# Nanobody replacements against a putative CTAG/Pcc1 family protein

The target is a putative CTAG/Pcc1 family protein from Mesangiospermae.

Target sequence: MAAMASDKAAGQTQWEFSCDLEVDYESEEIASIVYTTLAVDKELQPDKVKRLMSVSNGKLSVHFEAVEARFLRASYSAFVDVLTLATKTVEEFGKGMEL

Starting nanobody, numbered sequentially along the chain: EVKLVESGGGLVQPGGSLRLSCAASGFPSRVLEMAWYRQTPGKQRDLVADITNGGTARYGDSVKGRFTISRDNTKNTVYLQMNSLKPEDTAVYYCTARAFRSPNSPEPIESWGQGTQVTVSS

Modelled complex:
Amino acid sequence: MAAMASDKAAGQTQWEFSCDLEVDYESEEIASIVYTTLAVDKELQPDKVKRLMSVSNGKLSVHFEAVEARFLRASYSAFVDVLTLATKTVEEFGKGMEL
Amino acid sequence: EVKLVESGGGLVQPGGSLRLSCAASGFPSRVLEMAWYRQTPGKQRDLVADITNGGTARYGDSVKGRFTISRDNTKNTVYLQMNSLKPEDTAVYYCTARAFRSPNSPEPIESWGQGTQVTVSS
């Protein structure tokens, strides 16, 4: 019997604490630059926090999940700080730079 | 159609090595996380390893130091290099992948492959 186990969720992969973040840059180019900048930051505690990111239609979408709320809050806060800096850097580059 | 195609399983002697591969296709958005789980008869599936598209990897305690997960994002393919295999590693190994439900939704969806048998015996 070829009993197919496709699409079975035997182990739940999403951890208990999660949150999502979306930023609409209204520009695929800007969103991609921010994504690339943020992607170089590796997760320091991969057994505690996961971060999934993608860019589509000029938006950056991010999903965070963690084993405990405190790790979620710390990771989210640190990410927002870096996101803010990256966004300001990209916007400043576009305004004041010769191409 | 979402499809996960596993390969590389087989029979191997204790102490040997195998490399599993799994190619993902048909997802509605970029595949963000890929993983390997394993299951022995009568038991729940256990995480073996997972890896994000950014390269962050996580391992189950029983395989740390012996198994290495890696991925090729251009091919949406995940690999599991299994070294120093033990009879306890005998199981069906399942590939999984997660992607956002749509290009503009950060809610992940998850799919599973059919599994590939790994048997470690003398």
């Amino acid at each position: 019997m070829a009993a197919m186990a496709s699409d079975k969720a035997a182990g739940q992969t999403q951890w208990e604490f999660s949150c999502d973040l979306e930023v609409d840059y209204e520009s695929e180019e800007i969103a991609s630059i921010v994504y690339t900048t943020l992607a170089v930051d590796k997760e320091l505690q991969p057994d505690k926090v996961k971060r999934l990111m993608s860019v589509s239609n000029g938006k950056l979408s991010v999903h965070f999940e963690a084993v405990e709320a405190r790790f979620l809050r710390a990771s989210y806060s640190a990410f927002v700080d870096v996101l803010t800096l990256a966004t300001k850097t990209v916007e400043e580059f576009g305004k004041g730079m010769e191409l | 159609e979402v499809k996960l195609v596993e390969s590389g399983g087989g029979l191997v002697q204790p102490g040997g090595s195998l490399r599993l591969s799994c190619a993902a296709s048909g997802f509605p958005s970029r595949v963000l996380e890929m993983a390997w789980y394993r299951q022995t008869p009568g038991k729940q599936r256990d995480l073996v390893a997972d890896i994000t598209n950014g390269g962050t990897a996580r391992y189950g305690d029983s395989v740390k130091g012996r198994f290495t997960i890696s991925r090729d994002n251009t091919k949406n393919t995940v690999y599991l290099q299994m070294n120093s295999l033990k009879p306890e590693d005998t199981a069906v190994y399942y590939c999984t992948a997660r992607a956002f439900r749509s290009p503009n939704s950060p809610e992940p969806i998850e799919s599973w492959g059919q599994g590939t048998q790994v048997t470690v015996s003398s």

Nothing here has been measured: the structures and all effects on binding are a model's predictions.

## The binding loops and their edges

The first step, T56->V in the binder's CDR2, is predicted to be damaging. Threonine rests against target P46, whereas the valine variant has no reliable placement on the target. Valine is nearly the same shape but has a methyl in place of the hydroxyl, which suggests that polarity matters here. The starting sequence remains the working design.

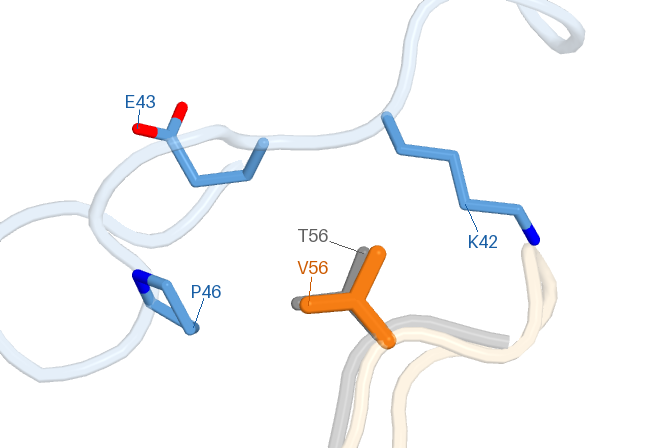
T56->V overlaid on the earlier pose, with the old side chain gray, the new one orange, and target K42, E43 and P46 blue. Only one of the repeated predictions is pictured each time, with dashes for its possible hydrogen bonds; the text follows the consensus of the predictions, so the two can differ.

With L32->W in CDR1, predicted affinity is lower. The binder's leucine makes a hydrophobic contact with target L52, and with tryptophan the model cannot settle on a bound arrangement. Both side chains are nonpolar, so the likelier difficulty is fitting a broad, rigid ring against this strand. Leucine stays.

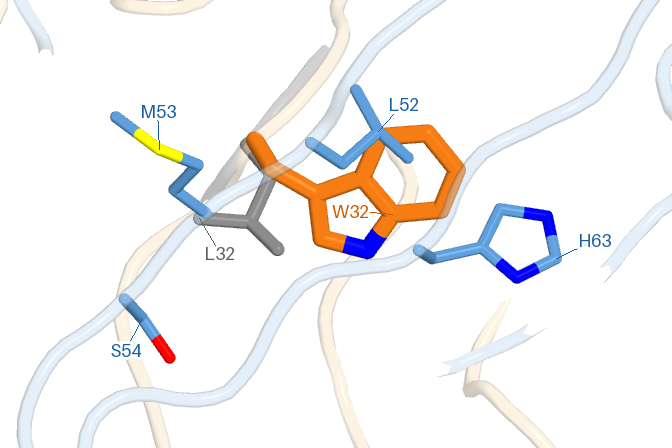
L32->W laid onto the earlier pose beside target L52, M53, S54 and H63.

S111->T, near the end of CDR3, lowers predicted affinity and is dropped. The serine has no lasting contact with the target, yet adding a methyl group leaves the complex uncertain. The contacts do not explain this result.

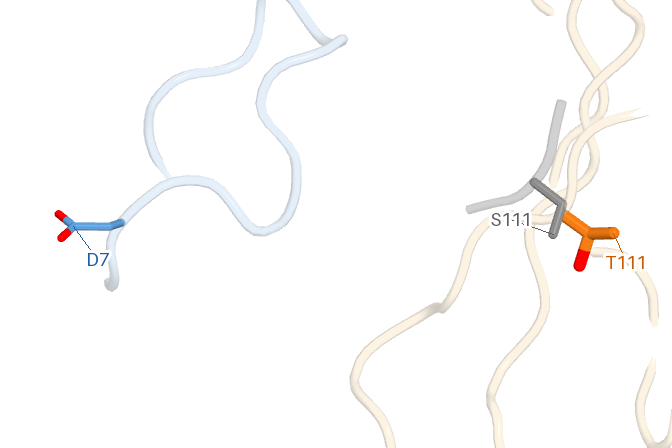
S111->T shown with target D7.

The next step pairs S105->I with S111->I in CDR3, and is predicted to be tolerated, with little change either way. Binder position 105 gives up a glancing contact with target E22, while I111 reaches M4 on a target helix. Isoleucine is a natural partner for methionine, but the pair brings no net benefit, and the working design keeps both serines.

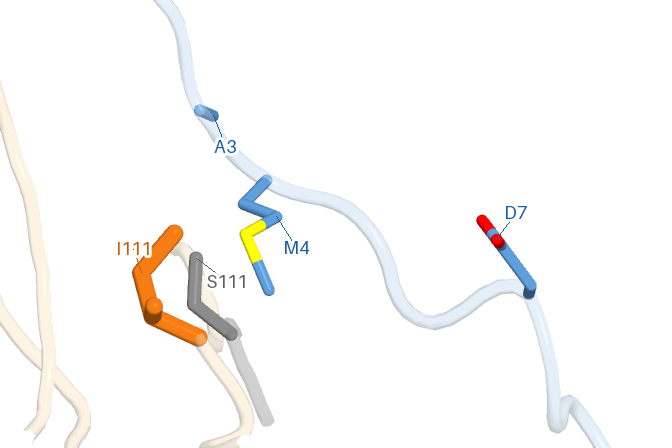
S111->I shown with target A3, M4 and D7.

In CDR1, R30->Y is predicted to be damaging. The arginine only grazes target Y35, and the tyrosine variant yields no dependable complex. Exchanging a flexible, charged chain for an aromatic ring could disturb the loop, though so faint a contact says little about the cause. The replacement is set aside.

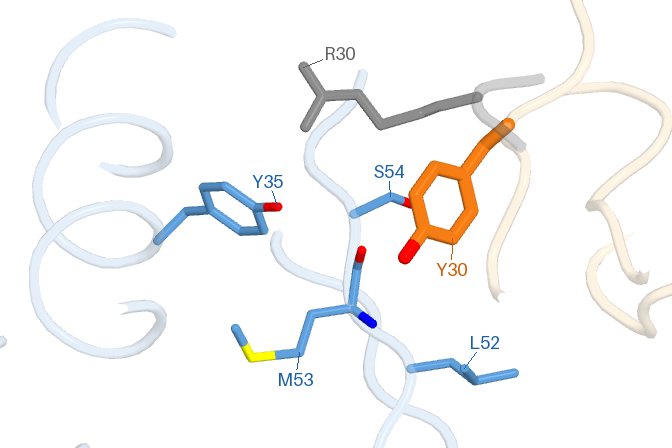
R30->Y laid onto the earlier pose near target Y35, L52, M53 and S54.

## The face of the target's strands

L32->I leaves predicted affinity about the same. Isoleucine lies against target L52 as leucine does, but the nanobody shifts: binder E33 and T52 now also meet that residue, and binder N53 hydrogen-bonds to the backbone of target M53. A nonpolar side chain of leucine's size seems to fit where tryptophan does not. The added contacts bring no clear gain, so the working design retains L32.

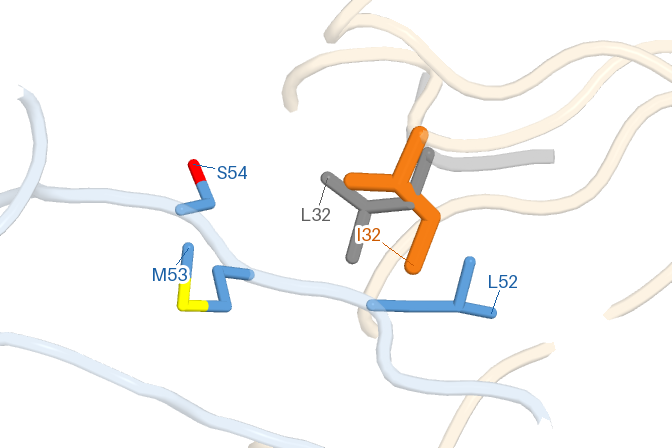
L32->I beside target L52, M53 and S54.

Predicted affinity is far higher with P108->L in CDR3. Both side chains sit against target H63, so the partner is unchanged. Elsewhere, binder E33 and T52 close onto target L52, while E33 loses its packing with target K50 but keeps their salt bridge, and binder F100 leaves target S54.

Leucine reaches farther than proline and frees the backbone from proline's ring. It may therefore cover the histidine better, or let the loop seat itself more comfortably. L108 enters the working design.

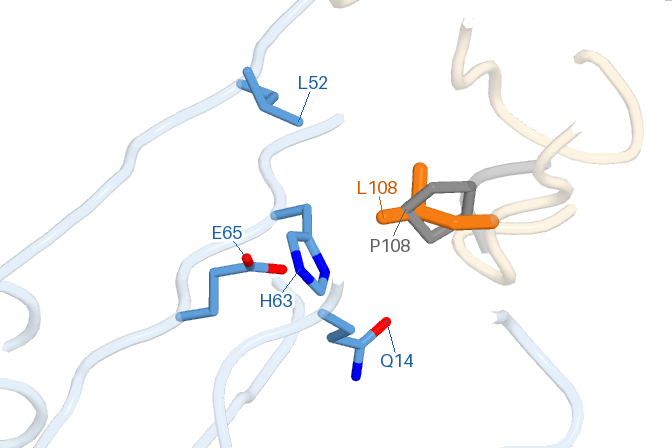
P108->L among target Q14, L52, H63 and E65.

## Along CDR3

The neighbouring replacement I109->H is predicted to be damaging. Neither residue holds a steady contact with the target, so the interface offers no direct explanation. Isoleucine may help support the loop's own shape, and it stays.

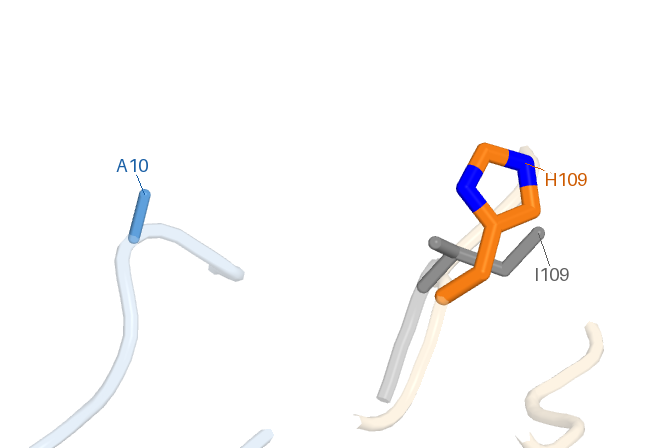
I109->H shown with target A10.

Combining N104->I with I109->T gives lower predicted affinity. Binder N104 lightly brushes target E22, N57 and K59; isoleucine sits more firmly against N57, and binder position 109 still has no stable partner. A nonpolar group may suit this polar patch poorly, or losing I109 may again be costly. This step cannot separate the two, and neither replacement is kept.

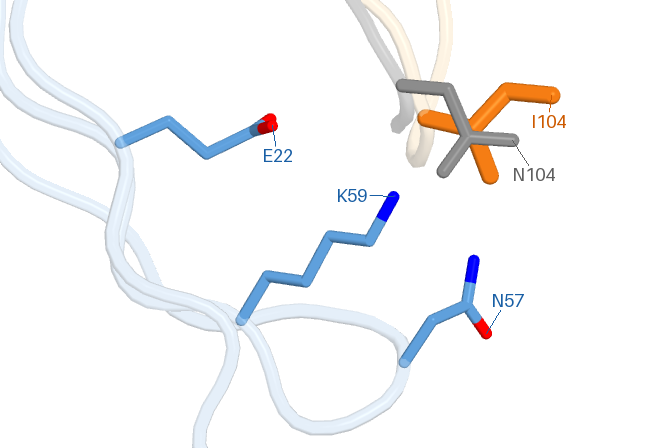
N104->I near target E22, N57 and K59.

## The charged patch at target K50 and E65

R98->Y in CDR3 is predicted to be severely damaging. The binder's arginine forms a salt bridge with target E65 while lying close to the positive charge of target K50. Tyrosine removes that possible repulsion but also the charge needed for the bridge, and no convincing complex emerges. The attraction appears to matter more, and R98 stays.

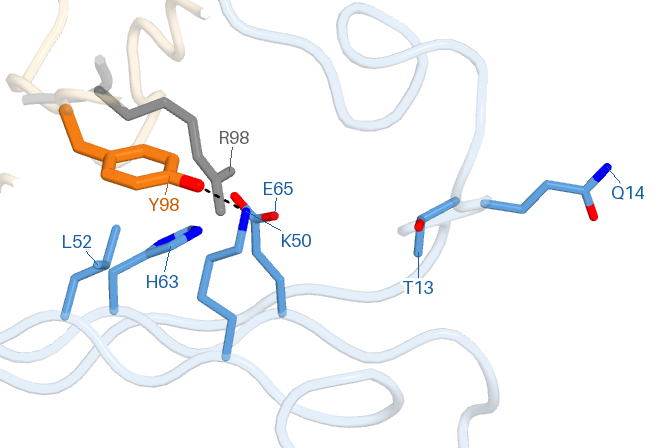
R98->Y with target T13, Q14, K50, L52, H63 and E65.

When R98->H and F100->Q are made together, predicted affinity is far lower. In the working design, R98 pairs with target E65 and F100 lies across target S61, V62 and H63; the variant cannot be placed reliably. Histidine is shorter than arginine and mostly neutral, so a lost salt bridge would fit the previous step. The pair alone cannot show which replacement is responsible, and it is not adopted.

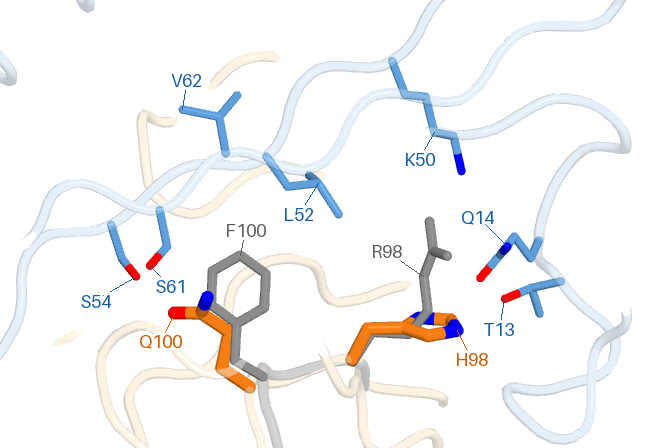
R98->H and F100->Q laid onto the earlier pose, with target T13, Q14, K50, L52, S54, S61 and V62.

E33->T in CDR1 sharply lowers predicted affinity. The glutamate forms a salt bridge with target K50 and leans against target L52, while the threonine variant has no well-defined binding position. Short and uncharged, threonine probably cannot fill either role. The working design keeps E33.

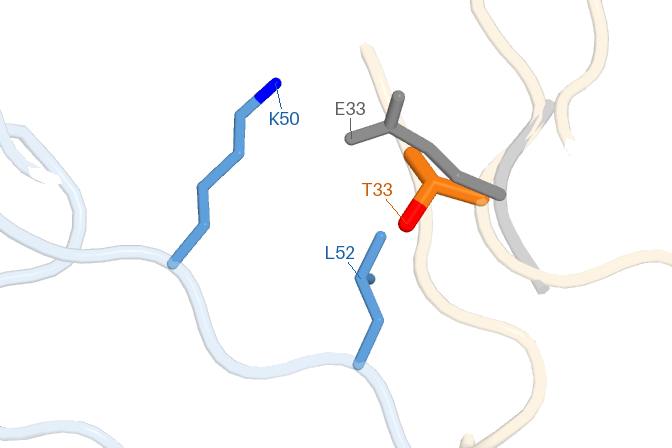
E33->T laid onto the earlier pose beside target K50 and L52.

The CDR3 pair R98->L and P103->K is predicted to be strongly damaging and is discarded. Binder P103 only skims target S56 and N57, whereas R98 supplies the bridge to target E65. With both replaced, the bound arrangement is unresolved. The lysine may contribute, but every variant lacking R98 fares badly, consistent with a need for a long, positive side chain there.

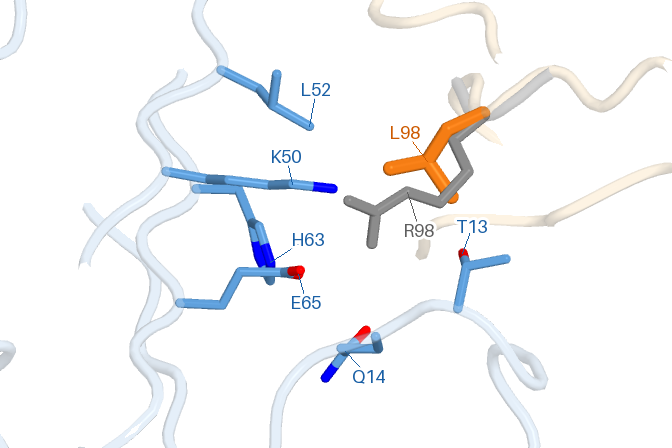
R98->L laid onto the earlier pose, with target T13, Q14, K50, L52, H63 and E65.

## The target's helix and nearby loops

Making R30->P in CDR1 together with G54->T in CDR2 is predicted to be advantageous. Neither old residue has a steady partner in the working design. Now binder P30 meets target S54, and binder T54 rests against A39 on a target helix. Binder L32 also gains contact with target M53, and binder E110 with target Q12.

Threonine offers a small surface for alanine to touch where glycine has no side chain, and proline may stiffen CDR1. Either could account for the gain, and both are carried forward.

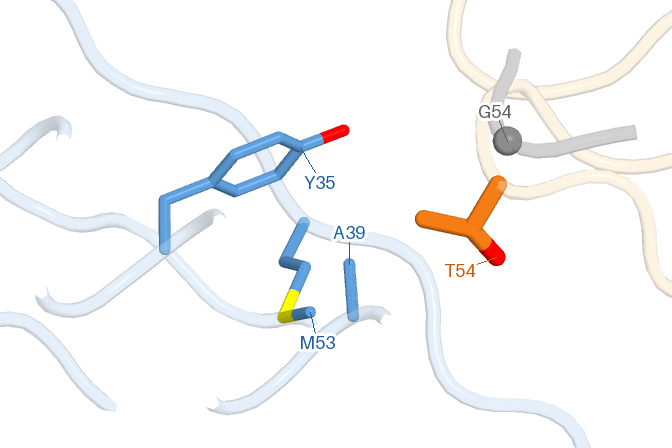
G54->T near target Y35, A39 and M53.

With L32->V in CDR1 and R58->Y in CDR2, predicted affinity is much lower. Binder L32 touches target L52 and M53, and binder R58 lies along target W15 and D47, near K50. Neither new residue keeps a steady contact. The nanobody moves, separating its P30, Y37 and E110 from target S54, T13 and G11, respectively. Valine may be too short to reach the strand, but its effect is entangled with the tyrosine's. The working design is unchanged.

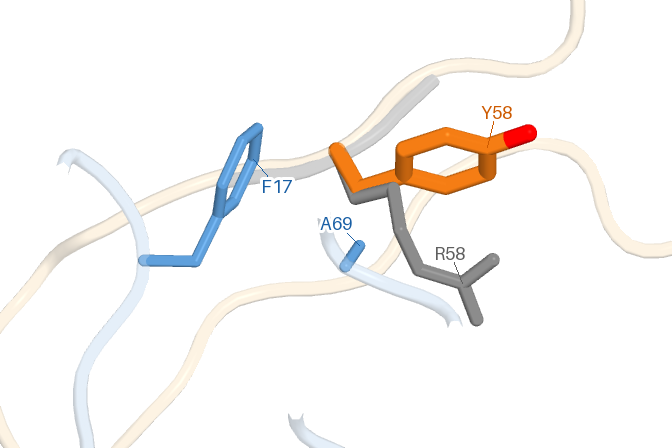
R58->Y with the old binder laid onto the new pose, showing target F17 and A69.

R58->Y alone is also predicted to be severely damaging. Tyrosine still contacts target W15 and D47, but the binder sits differently. Its framework Y37 trades contact with target T13 for a hydrogen bond to Q12, and its L47 meets target W15. Meanwhile, binder L32 loses target M53 and binder E110 loses target G11.

This replacement thus suffices for a large predicted loss, leaving valine's effect unknown. Arginine probably suits the site because it can lie against tryptophan while offering positive charge near aspartate. R58 stays.

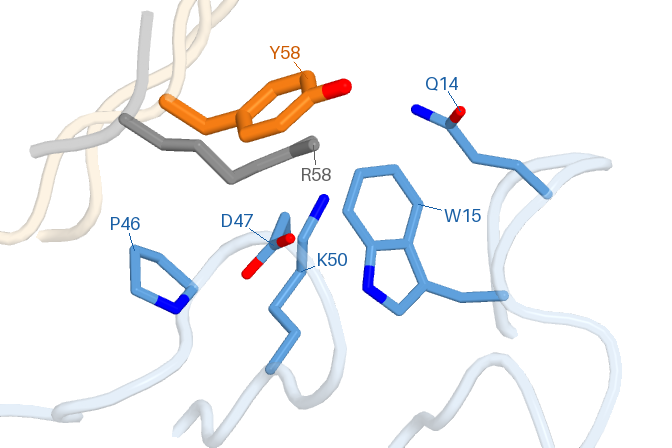
R58->Y among target Q14, W15, P46, D47 and K50.

## CDR3 over the target's strands

On its own, F100->Q gives higher predicted affinity. The ring's contact with target S61, V62 and H63 gives way to a hydrogen bond with target S54, suggesting that an amide suits this partly polar surface. Binder E33 regains packing with target K50, framework K64 forms a salt bridge with target D47, and binder N104 exchanges a hydrogen bond to target K59 for one to the backbone of target S56. Binder P30 and L32 lose their contacts with target S54 and M53, respectively.

Q100 joins the working design. The result points to R98->H as the likely problem in the earlier pairing, although the surrounding sequence has since changed.

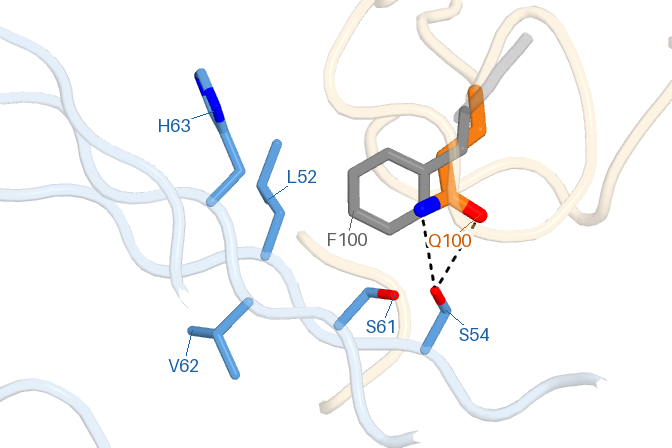
F100->Q beside target L52, S54, S61, V62 and H63.

## The interface as a whole

The best design of the series carries R30->P, G54->T, F100->Q and P108->L. Its predicted affinity is far higher than the starting nanobody's, and its interface is modelled with confidence.

Final sequence: EVKLVESGGGLVQPGGSLRLSCAASGFPSPVLEMAWYRQTPGKQRDLVADITNTGTARYGDSVKGRFTISRDNTKNTVYLQMNSLKPEDTAVYYCTARAQRSPNSPELIESWGQGTQVTVSS

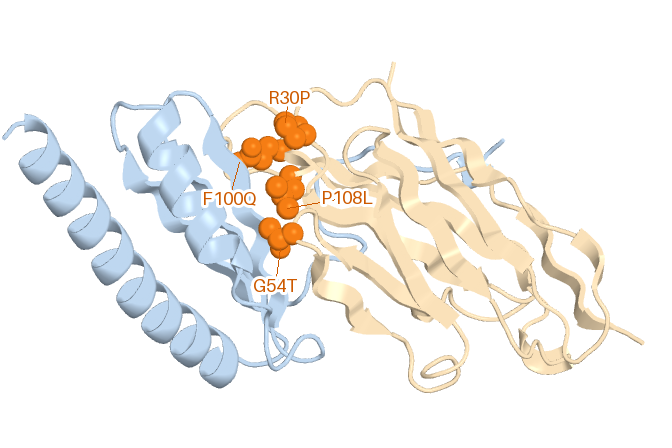
The final complex, with the target pale blue, the binder pale orange, and side chains that differ from the start as orange spheres.

The predictions favor a binder that matches the target's charges: acidic E33 and D50 facing target K50, R98 reaching target E65, and R58 along target W15 and D47. Beside these, they favor medium-sized aliphatic side chains, with leucine at binder position 108 against target H63 and leucine or isoleucine at 32 against target L52.

Around that centre, the preferred contacts are largely polar. Binder Q100 hydrogen-bonds to target S54, binder N104 to the region around target N57, and binder N53 and E110, which are never varied, to target Y35 and T13. Binder P30 and T54 are favored as a pair, though only the threonine keeps a steady contact in the final complex, lying against target Y35 and A39.

The predictions argue against removing the charge at binder positions 33, 58 or 98, and against large aromatic rings at 30 or 32. They also favor leaving binder T56, I109 and S111 alone, since even a modest replacement, or one without a direct target contact, can lower predicted affinity.